Researcher: The target is a ribosomal protein L7/L12 C-terminal domain-containing protein from a Solirubrobacterales bacterium, and the binder is a nanobody.

Target sequence: MSIDPEYVVRIAKLEQKVSELYKHLGIEEPSGNEALSPEVMALLQQNNTIEAIKVHREQTGLDMTAAKAAIDEYLSNGG

Starting nanobody: QVQLVESGGGLVQSGDSLRLSCTASGRTISDAAMGWYRQAPGKRRELVADIYPDGDAFYADSVKGRFTISRDNTKDTVYLQMNSLKPEDTAVYYCNALYNEDMKSYWGKGTQVTVSS

Here is the predicted structure of the unmutated complex.
Amino acid sequence: MSIDPEYVVRIAKLEQKVSELYKHLGIEEPSGNEALSPEVMALLQQNNTIEAIKVHREQTGLDMTAAKAAIDEYLSNGG
Amino acid sequence: QVQLVESGGGLVQSGDSLRLSCTASGRTISDAAMGWYRQAPGKRRELVADIYPDGDAFYADSVKGRFTISRDNTKDTVYLQMNSLKPEDTAVYYCNALYNEDMKSYWGKGTQVTVSS
Repeated sequence: MSIDPEYVVRIAKLEQKVSELYKHLGIEEPSGNEALSPEVMALLQQNNTIEAIKVHREQTGLDMTAAKAAIDEYLSNGG
Repeated sequence: QVQLVESGGGLVQSGDSLRLSCTASGRTISDAAMGWYRQAPGKRRELVADIYPDGDAFYADSVKGRFTISRDNTKDTVYLQMNSLKPEDTAVYYCNALYNEDMKSYWGKGTQVTVSS
């Protein structure tokens, strides 16, 4: 499945606007971009998603909702 | 599938304590990660505390030493003991549950906490 190049450009522009809004508001953007460690990925392979979330947030400082979002994004991209 | 009902909110004065409760129905909390979040007017919802099935708990810096999260799996209830309340703690407090297999977050409707000076 290929992504229409027009949508790639639109997604990049939206991400930039979201980043600018967070900076304007003086708050840190919730990160779905933090790289998952090998430890977290091993837990996901064992279907231990709660522990994976816990470990990921300990390693990154994210809250539980943001850590879950990062893991959801990883899983939706095929891992 | 899972319903979360918060209670215990109210209007109190600075320095007072409150205990919030969140009771789950439809599914036990024994294998869920549970959390309390809060949202003040005009602000983003922020984590207050969360607690994992093994009992490990984590706190936002702004509430460390004042708030305690705990769970009672036999009652499917999670608690937030809030001591030394400040006006900046004024917010709607939301309970959150996360289960391993469906990766879906469940949210309560929230309970208002108002702290007057």

Where is the site?

Modeller: It is mostly helical, spanning target Asn47 to Leu75, with hydrophobic Ile50, Ile53 and Met64 among charged residues. Numbering is sequential along each chain, not an antibody scheme. All structures and binding effects here are computed and would need experimental confirmation.

Researcher: Replacements are always in the binder, and each mutant is compared with the running best, initially the starting nanobody. Tyr52 in CDR2 rests against target Lys54, Arg57 and Met64, while Tyr99 in CDR3 grazes Ile50. Does binding rise after Y52V/Y99L?

Modeller: No, it is predicted to fall, with no reliable pose. Valine may be too short to replace the ring at 52.

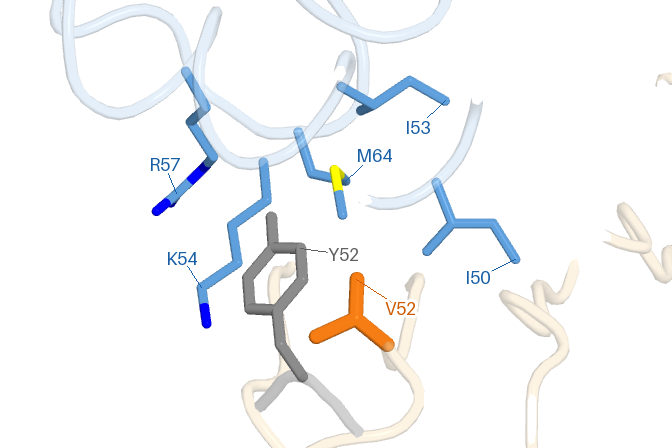
Y52V near Lys54, Arg57 and Met64, with the old side chain gray, the new orange and target residues blue. These views use one predicted model apiece and draw its polar contacts as dashes; some don't hold up in repeat predictions, and the text doesn't count them.

Researcher: Pro53 in CDR2 lies against target Ile50, which Tyr99 only brushes. Is P53L/Y99V likely to strengthen binding?

Modeller: No, it probably weakens it, and the placement becomes uncertain. Proline's rigidity may help shape the loop.

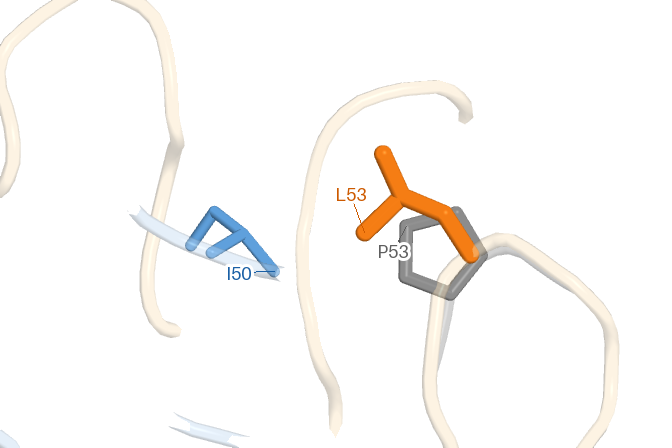
P53L beside target Ile50.

Researcher: Leu98 in CDR3 contacts target Ile50, Ile53 and Lys68, next to the peripheral Tyr99. Does L98D/Y99R weaken or strengthen the grip?

Modeller: It is predicted to weaken it, leaving no dependable pose. A carboxylate against isoleucines is probably costly, even with a lysine nearby.

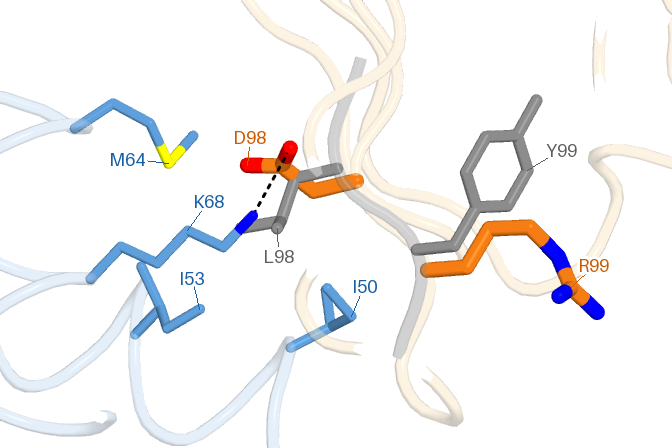
L98D/Y99R with target Ile50, Ile53, Met64 and Lys68.

Researcher: Gly35 in CDR1 skims target Met64. Asp54 in CDR2 forms a salt bridge with Lys54 but sits near like-charged Glu51. Does binding rise after G35N/D54T?

Modeller: No, it stays flat in the prediction, so the mutant is not kept. Asn35 packs against Met64, Thr54 hardly reaches either charge, and framework Tyr37 loses its hydrogen bond to the target's Thr65 backbone. Lost attraction and relieved repulsion may cancel.

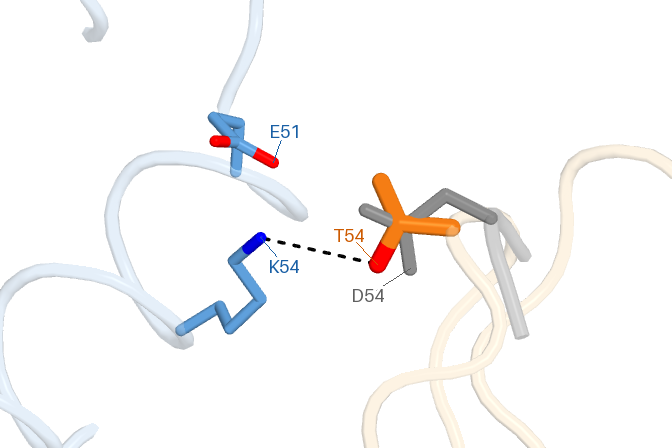
D54T near target Glu51 and Lys54.

Researcher: Ala57 in CDR2 has no lasting contact. Asn100 in CDR3 hydrogen-bonds to the target backbone at Asn47, Thr49 and Ile50. Is A57T/N100S likely to strengthen binding?

Modeller: No, it probably weakens it, and no pose is convincing. Serine may not reach that backbone.

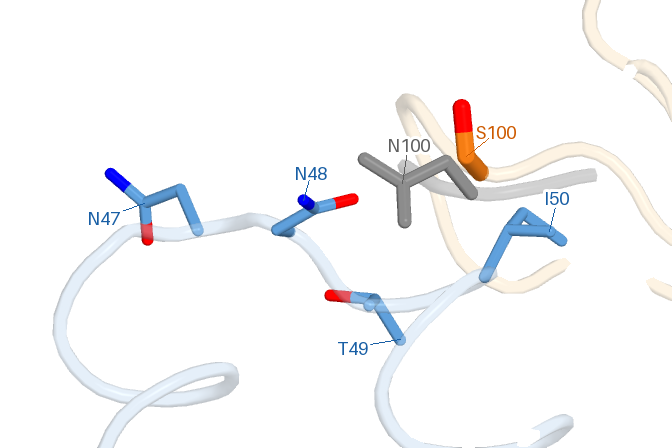
N100S beside target Asn47 through Ile50.

Researcher: D54G/N100V replaces both the Lys54 partner and that backbone-binding amide. Weaker or stronger?

Modeller: Predicted weaker, without a settled pose. Valine's side chain cannot hydrogen-bond and glycine may loosen CDR2, so either could be responsible.

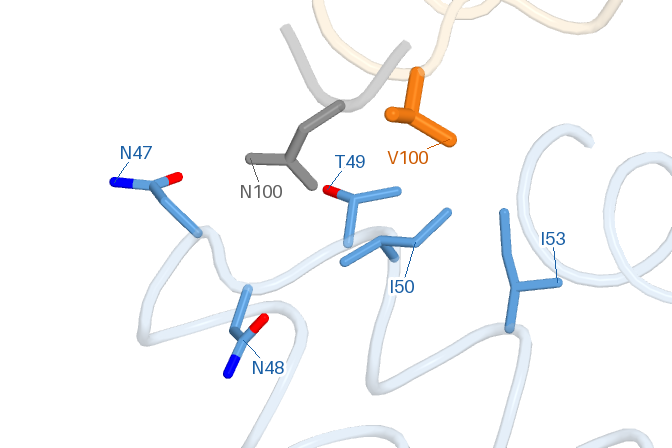
N100V with target Asn47 through Ile50, and Ile53.

Researcher: Phe58 in CDR2 covers target Lys54, Arg57 and Glu58, and Asn100 still holds the backbone. Does binding rise after F58D/N100H?

Modeller: No, it is expected to fall, and the pose is unreliable. Aspartate gives up the ring's broad surface and may repel Glu58, though histidine could also contribute.

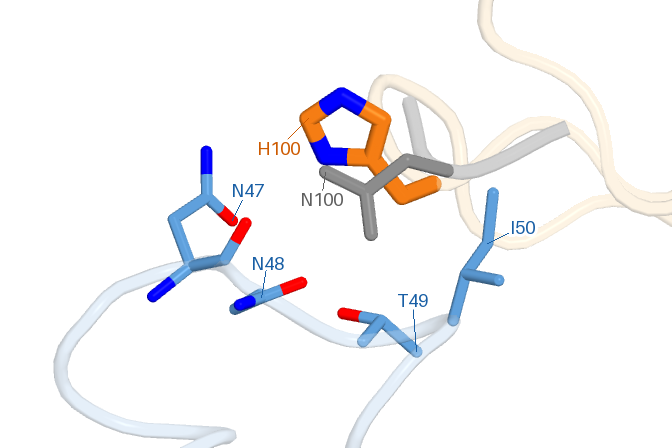
N100H beside target Asn47 through Ile50.

Researcher: Pro53 and Asn100 both touch target Ile50. Is P53T/N100S likely to strengthen binding?

Modeller: No, it probably weakens it, with uncertain docking. Both N100S mutants fare worse, but each carries another replacement, so serine's role stays unresolved.

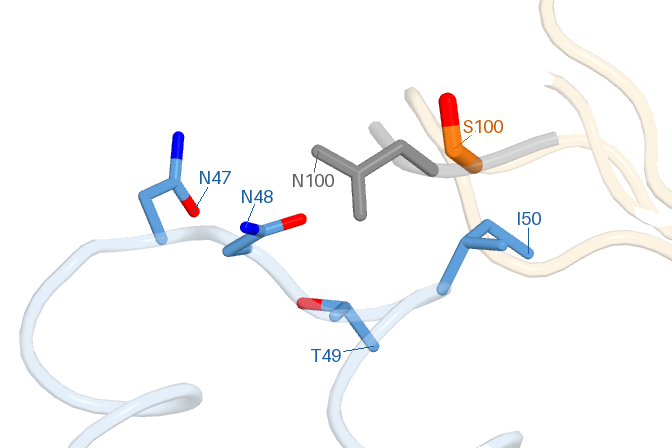
N100S in this mutant, near target Asn47 through Ile50.

Researcher: Ala33 in CDR1 touches target Ile50, and Tyr52 lies along Lys54, Arg57 and Met64. Does A33I/Y52E weaken or strengthen the grip?

Modeller: It is predicted to weaken it greatly, with no credible pose. Nearby positive charges apparently do not make glutamate a substitute for the ring, and isoleucine may crowd position 33.

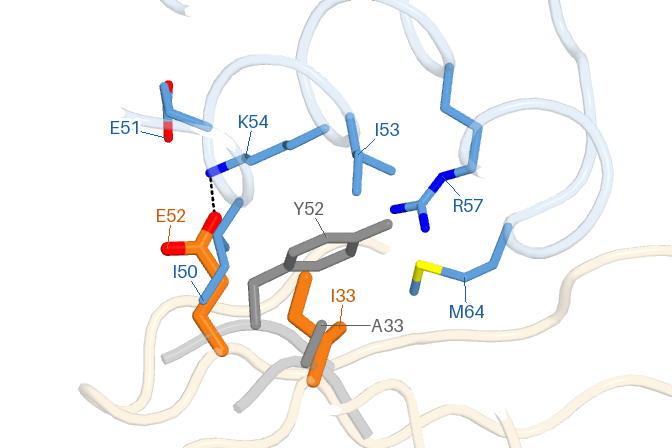
A33I/Y52E among target Ile50, Lys54, Arg57 and Met64.

Researcher: Tyr52 and Asp54 share target Lys54 as a partner. Does binding rise after Y52L/D54G?

Modeller: No, predicted binding falls sharply and the placement is unclear. Hydrophobicity alone may not suffice at 52, although glycine complicates that reading.

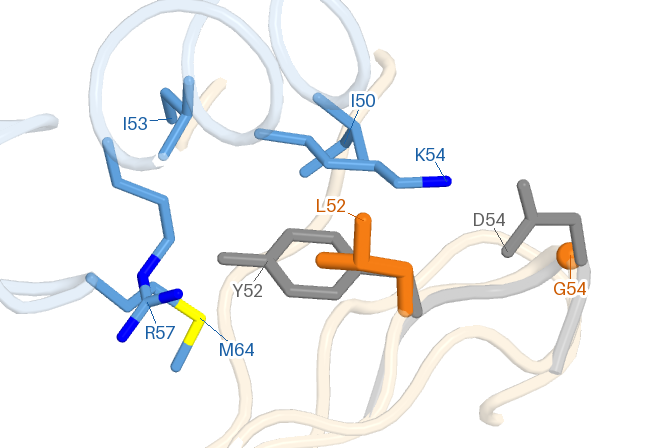
Y52L/D54G laid onto the earlier pose, near target Lys54, Arg57 and Met64.

Researcher: Phe58 spans target Lys54, Arg57 and Glu58, while Leu98 meets Ile50, Ile53 and Lys68. Is F58Y/L98I likely to strengthen binding?

Modeller: Yes, likely, and this becomes the running best. Tyr58 keeps the ring's packing and adds a hydrogen bond to Glu58. Ile98 stays hydrophobic, trading Ile53 for Met64. The hydroxyl is a plausible cause, but neither replacement is isolated.

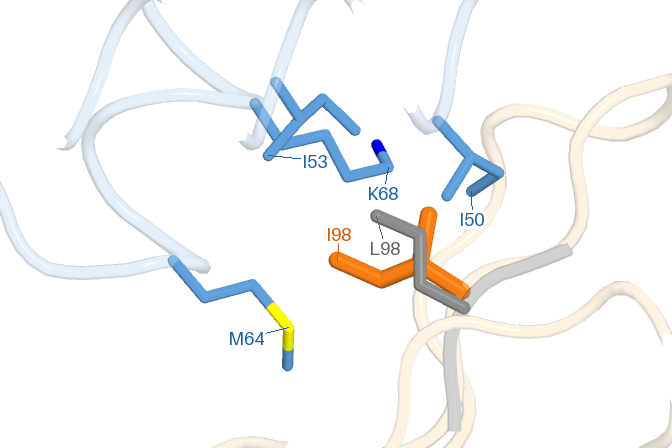
L98I with target Ile50, Ile53, Met64 and Lys68.

Researcher: Asn100 retains its backbone bonds, and Ser105 in CDR3 just reaches target Lys68. Does N100Q/S105D weaken or strengthen the grip?

Modeller: Neither, the predicted grip is essentially unchanged, so the running best stands. Gln100 preserves those bonds and Asp105 forms a salt bridge with Lys68. That pairing may gain little over contact with water.

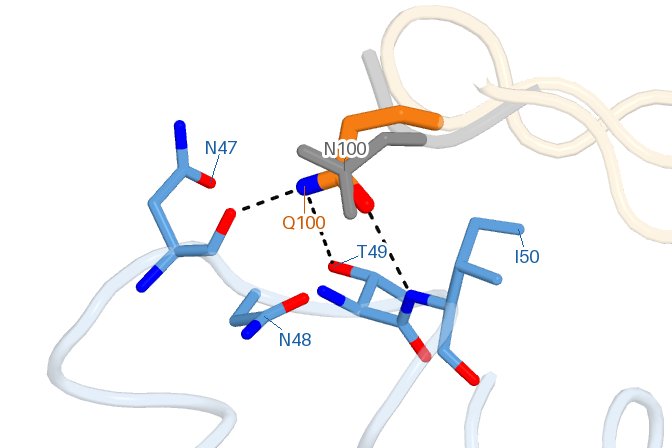
N100Q beside target Asn47 through Ile50.

Researcher: Near Asn100 and its backbone bonds, Met103 in CDR3 contacts target Thr49, Lys68 and Asp72. Does binding rise after N100K/M103F?

Modeller: Yes, it rises in the prediction, and both replacements carry forward. Lys100 loses the hydrogen bonds and only rests on Ile50. Phe103 leaves Asp72 but adds Ile50, Ile53 and Ile71, keeping its backbone hydrogen bond to Lys68. Binder Tyr52 and Ile98 gain Ile53, while Ala33 and Ile98 lose Ile50. Wider hydrophobic packing plausibly outweighs the losses.

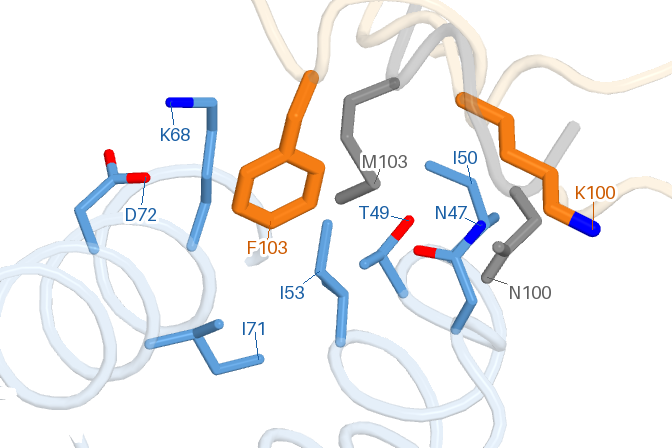
N100K/M103F with target Thr49, Ile50, Ile53, Lys68 and Ile71.

Researcher: Asp50 in CDR2 forms a salt bridge with target Arg57 and touches Met64. Tyr99 remains at the edge of Ile50. Is D50E/Y99F likely to strengthen binding?

Modeller: Yes, likely, giving a new running best. Glu50 keeps both contacts and adds a hydrogen bond to the Met64 backbone, and binder Ala33 now meets Met64. Phe99 stays marginal, so glutamate's extra reach seems the likelier explanation.

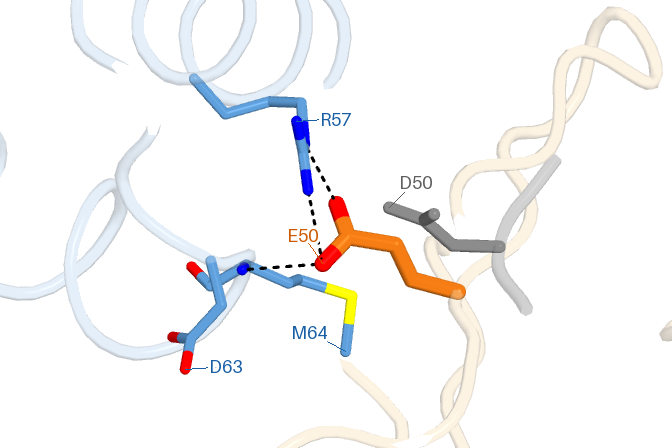
D50E with target Arg57, Asp63 and Met64.

Researcher: Asp54 still pairs with target Lys54 near Glu51, and Lys100 leans on Ile50. Does D54W/K100F weaken or strengthen the grip?

Modeller: It is predicted to weaken it severely, with no trustworthy pose. Either bulky ring may fit poorly.

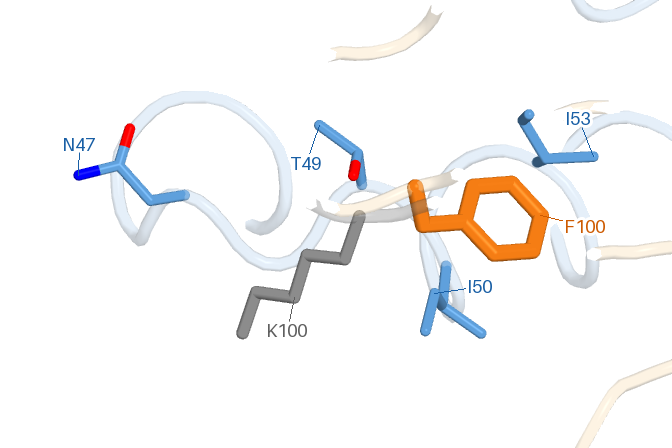
K100F near target Asn47, Thr49, Ile50 and Ile53.

Researcher: Tyr52 now contacts target Ile53 and Lys54, and Tyr58 hydrogen-bonds to Glu58. Does binding rise after Y52E/Y58P?

Modeller: No, computed binding drops steeply and no pose is secure. Both rings flanking Lys54 disappear, and proline may distort the binder's backbone.

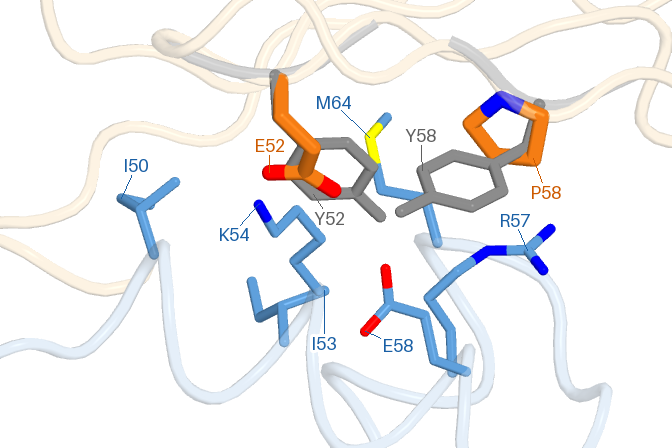
Y52E/Y58P laid onto the earlier pose, near target Ile53, Lys54, Arg57 and Glu58.

Researcher: Asp31 in CDR1 brushes target Ile50, while Tyr58 covers Lys54, Arg57 and Glu58. Is D31T/Y58W likely to strengthen binding?

Modeller: No, it probably weakens it. Thr31 remains peripheral, and binder Asp56 gains packing against Lys54. Trp58 covers the same residues but lacks the Glu58 hydrogen bond, suggesting that tyrosine's hydroxyl matters more than ring size.

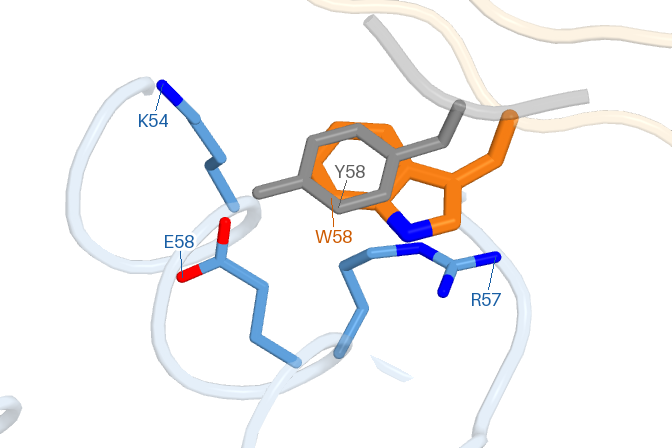
Y58W against target Lys54, Arg57 and Glu58.

Researcher: Y52P/Y58W changes the tyrosines on target Ile53 and Glu58 together. Weaker or stronger?

Modeller: Predicted much weaker, with the pose in doubt. The previous Trp58 mutant holds its pose and suffers less, which points to Y52P as the extra cost.

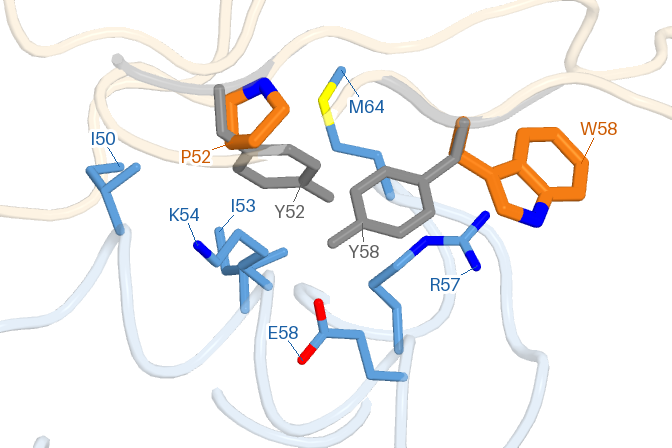
Y52P/Y58W laid onto the earlier pose, near target Ile53, Lys54, Arg57 and Glu58.

Researcher: Tyr52 sits on target Ile53 and Lys54, and Lys100 on Ile50. Does binding rise after Y52T/K100Q?

Modeller: No, it is predicted to fall heavily, with no reliable placement. Glutamine at 100 is tolerated in an earlier mutant, so losing the tyrosine is the likelier cause.

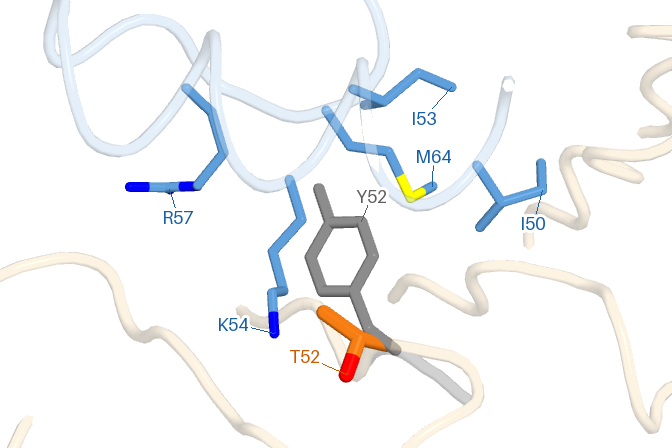
Y52T laid onto the earlier pose, near target Ile50, Ile53 and Lys54.

Researcher: Which design is best overall?

Modeller: The one carrying D50E/F58Y/L98I/Y99F/N100K/M103F. It has a confidently modelled interface and is predicted to bind far better than the start.

Final sequence: QVQLVESGGGLVQSGDSLRLSCTASGRTISDAAMGWYRQAPGKRRELVAEIYPDGDAYYADSVKGRFTISRDNTKDTVYLQMNSLKPEDTAVYYCNAIFKEDFKSYWGKGTQVTVSS

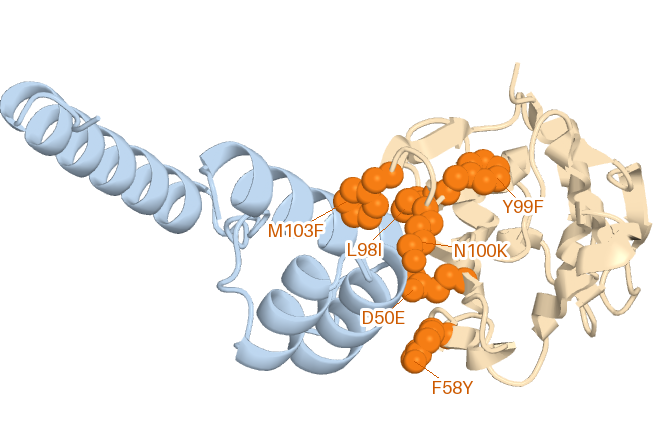
The whole final complex, target pale blue and binder pale orange, with changed side chains as orange spheres.

Researcher: What does this target want from a binder?

Modeller: The predictions favor hydrophobic packing bordered by well-placed polar groups. Binder Ile98 and Phe103 together cover target Ile50, Ile53, Met64 and Ile71. Position 52 appears to need its tyrosine, since every mutant replacing it fares worse. Tyr58 offers both a ring and a hydroxyl for target Glu58, and Glu50 reaches target Arg57 and the Met64 backbone. Binder Pro53 and framework Tyr37, which hydrogen-bonds to target Asp63 and Thr65, look worth keeping. Position 100 accepts asparagine, glutamine or lysine in some combinations.

The predictions argue against small or acidic residues at 52 and 58, an acid at 98, and bulky rings at 54 and 100 together. An added salt bridge need not help. Because replacements come in pairs, these single-position preferences remain inferences.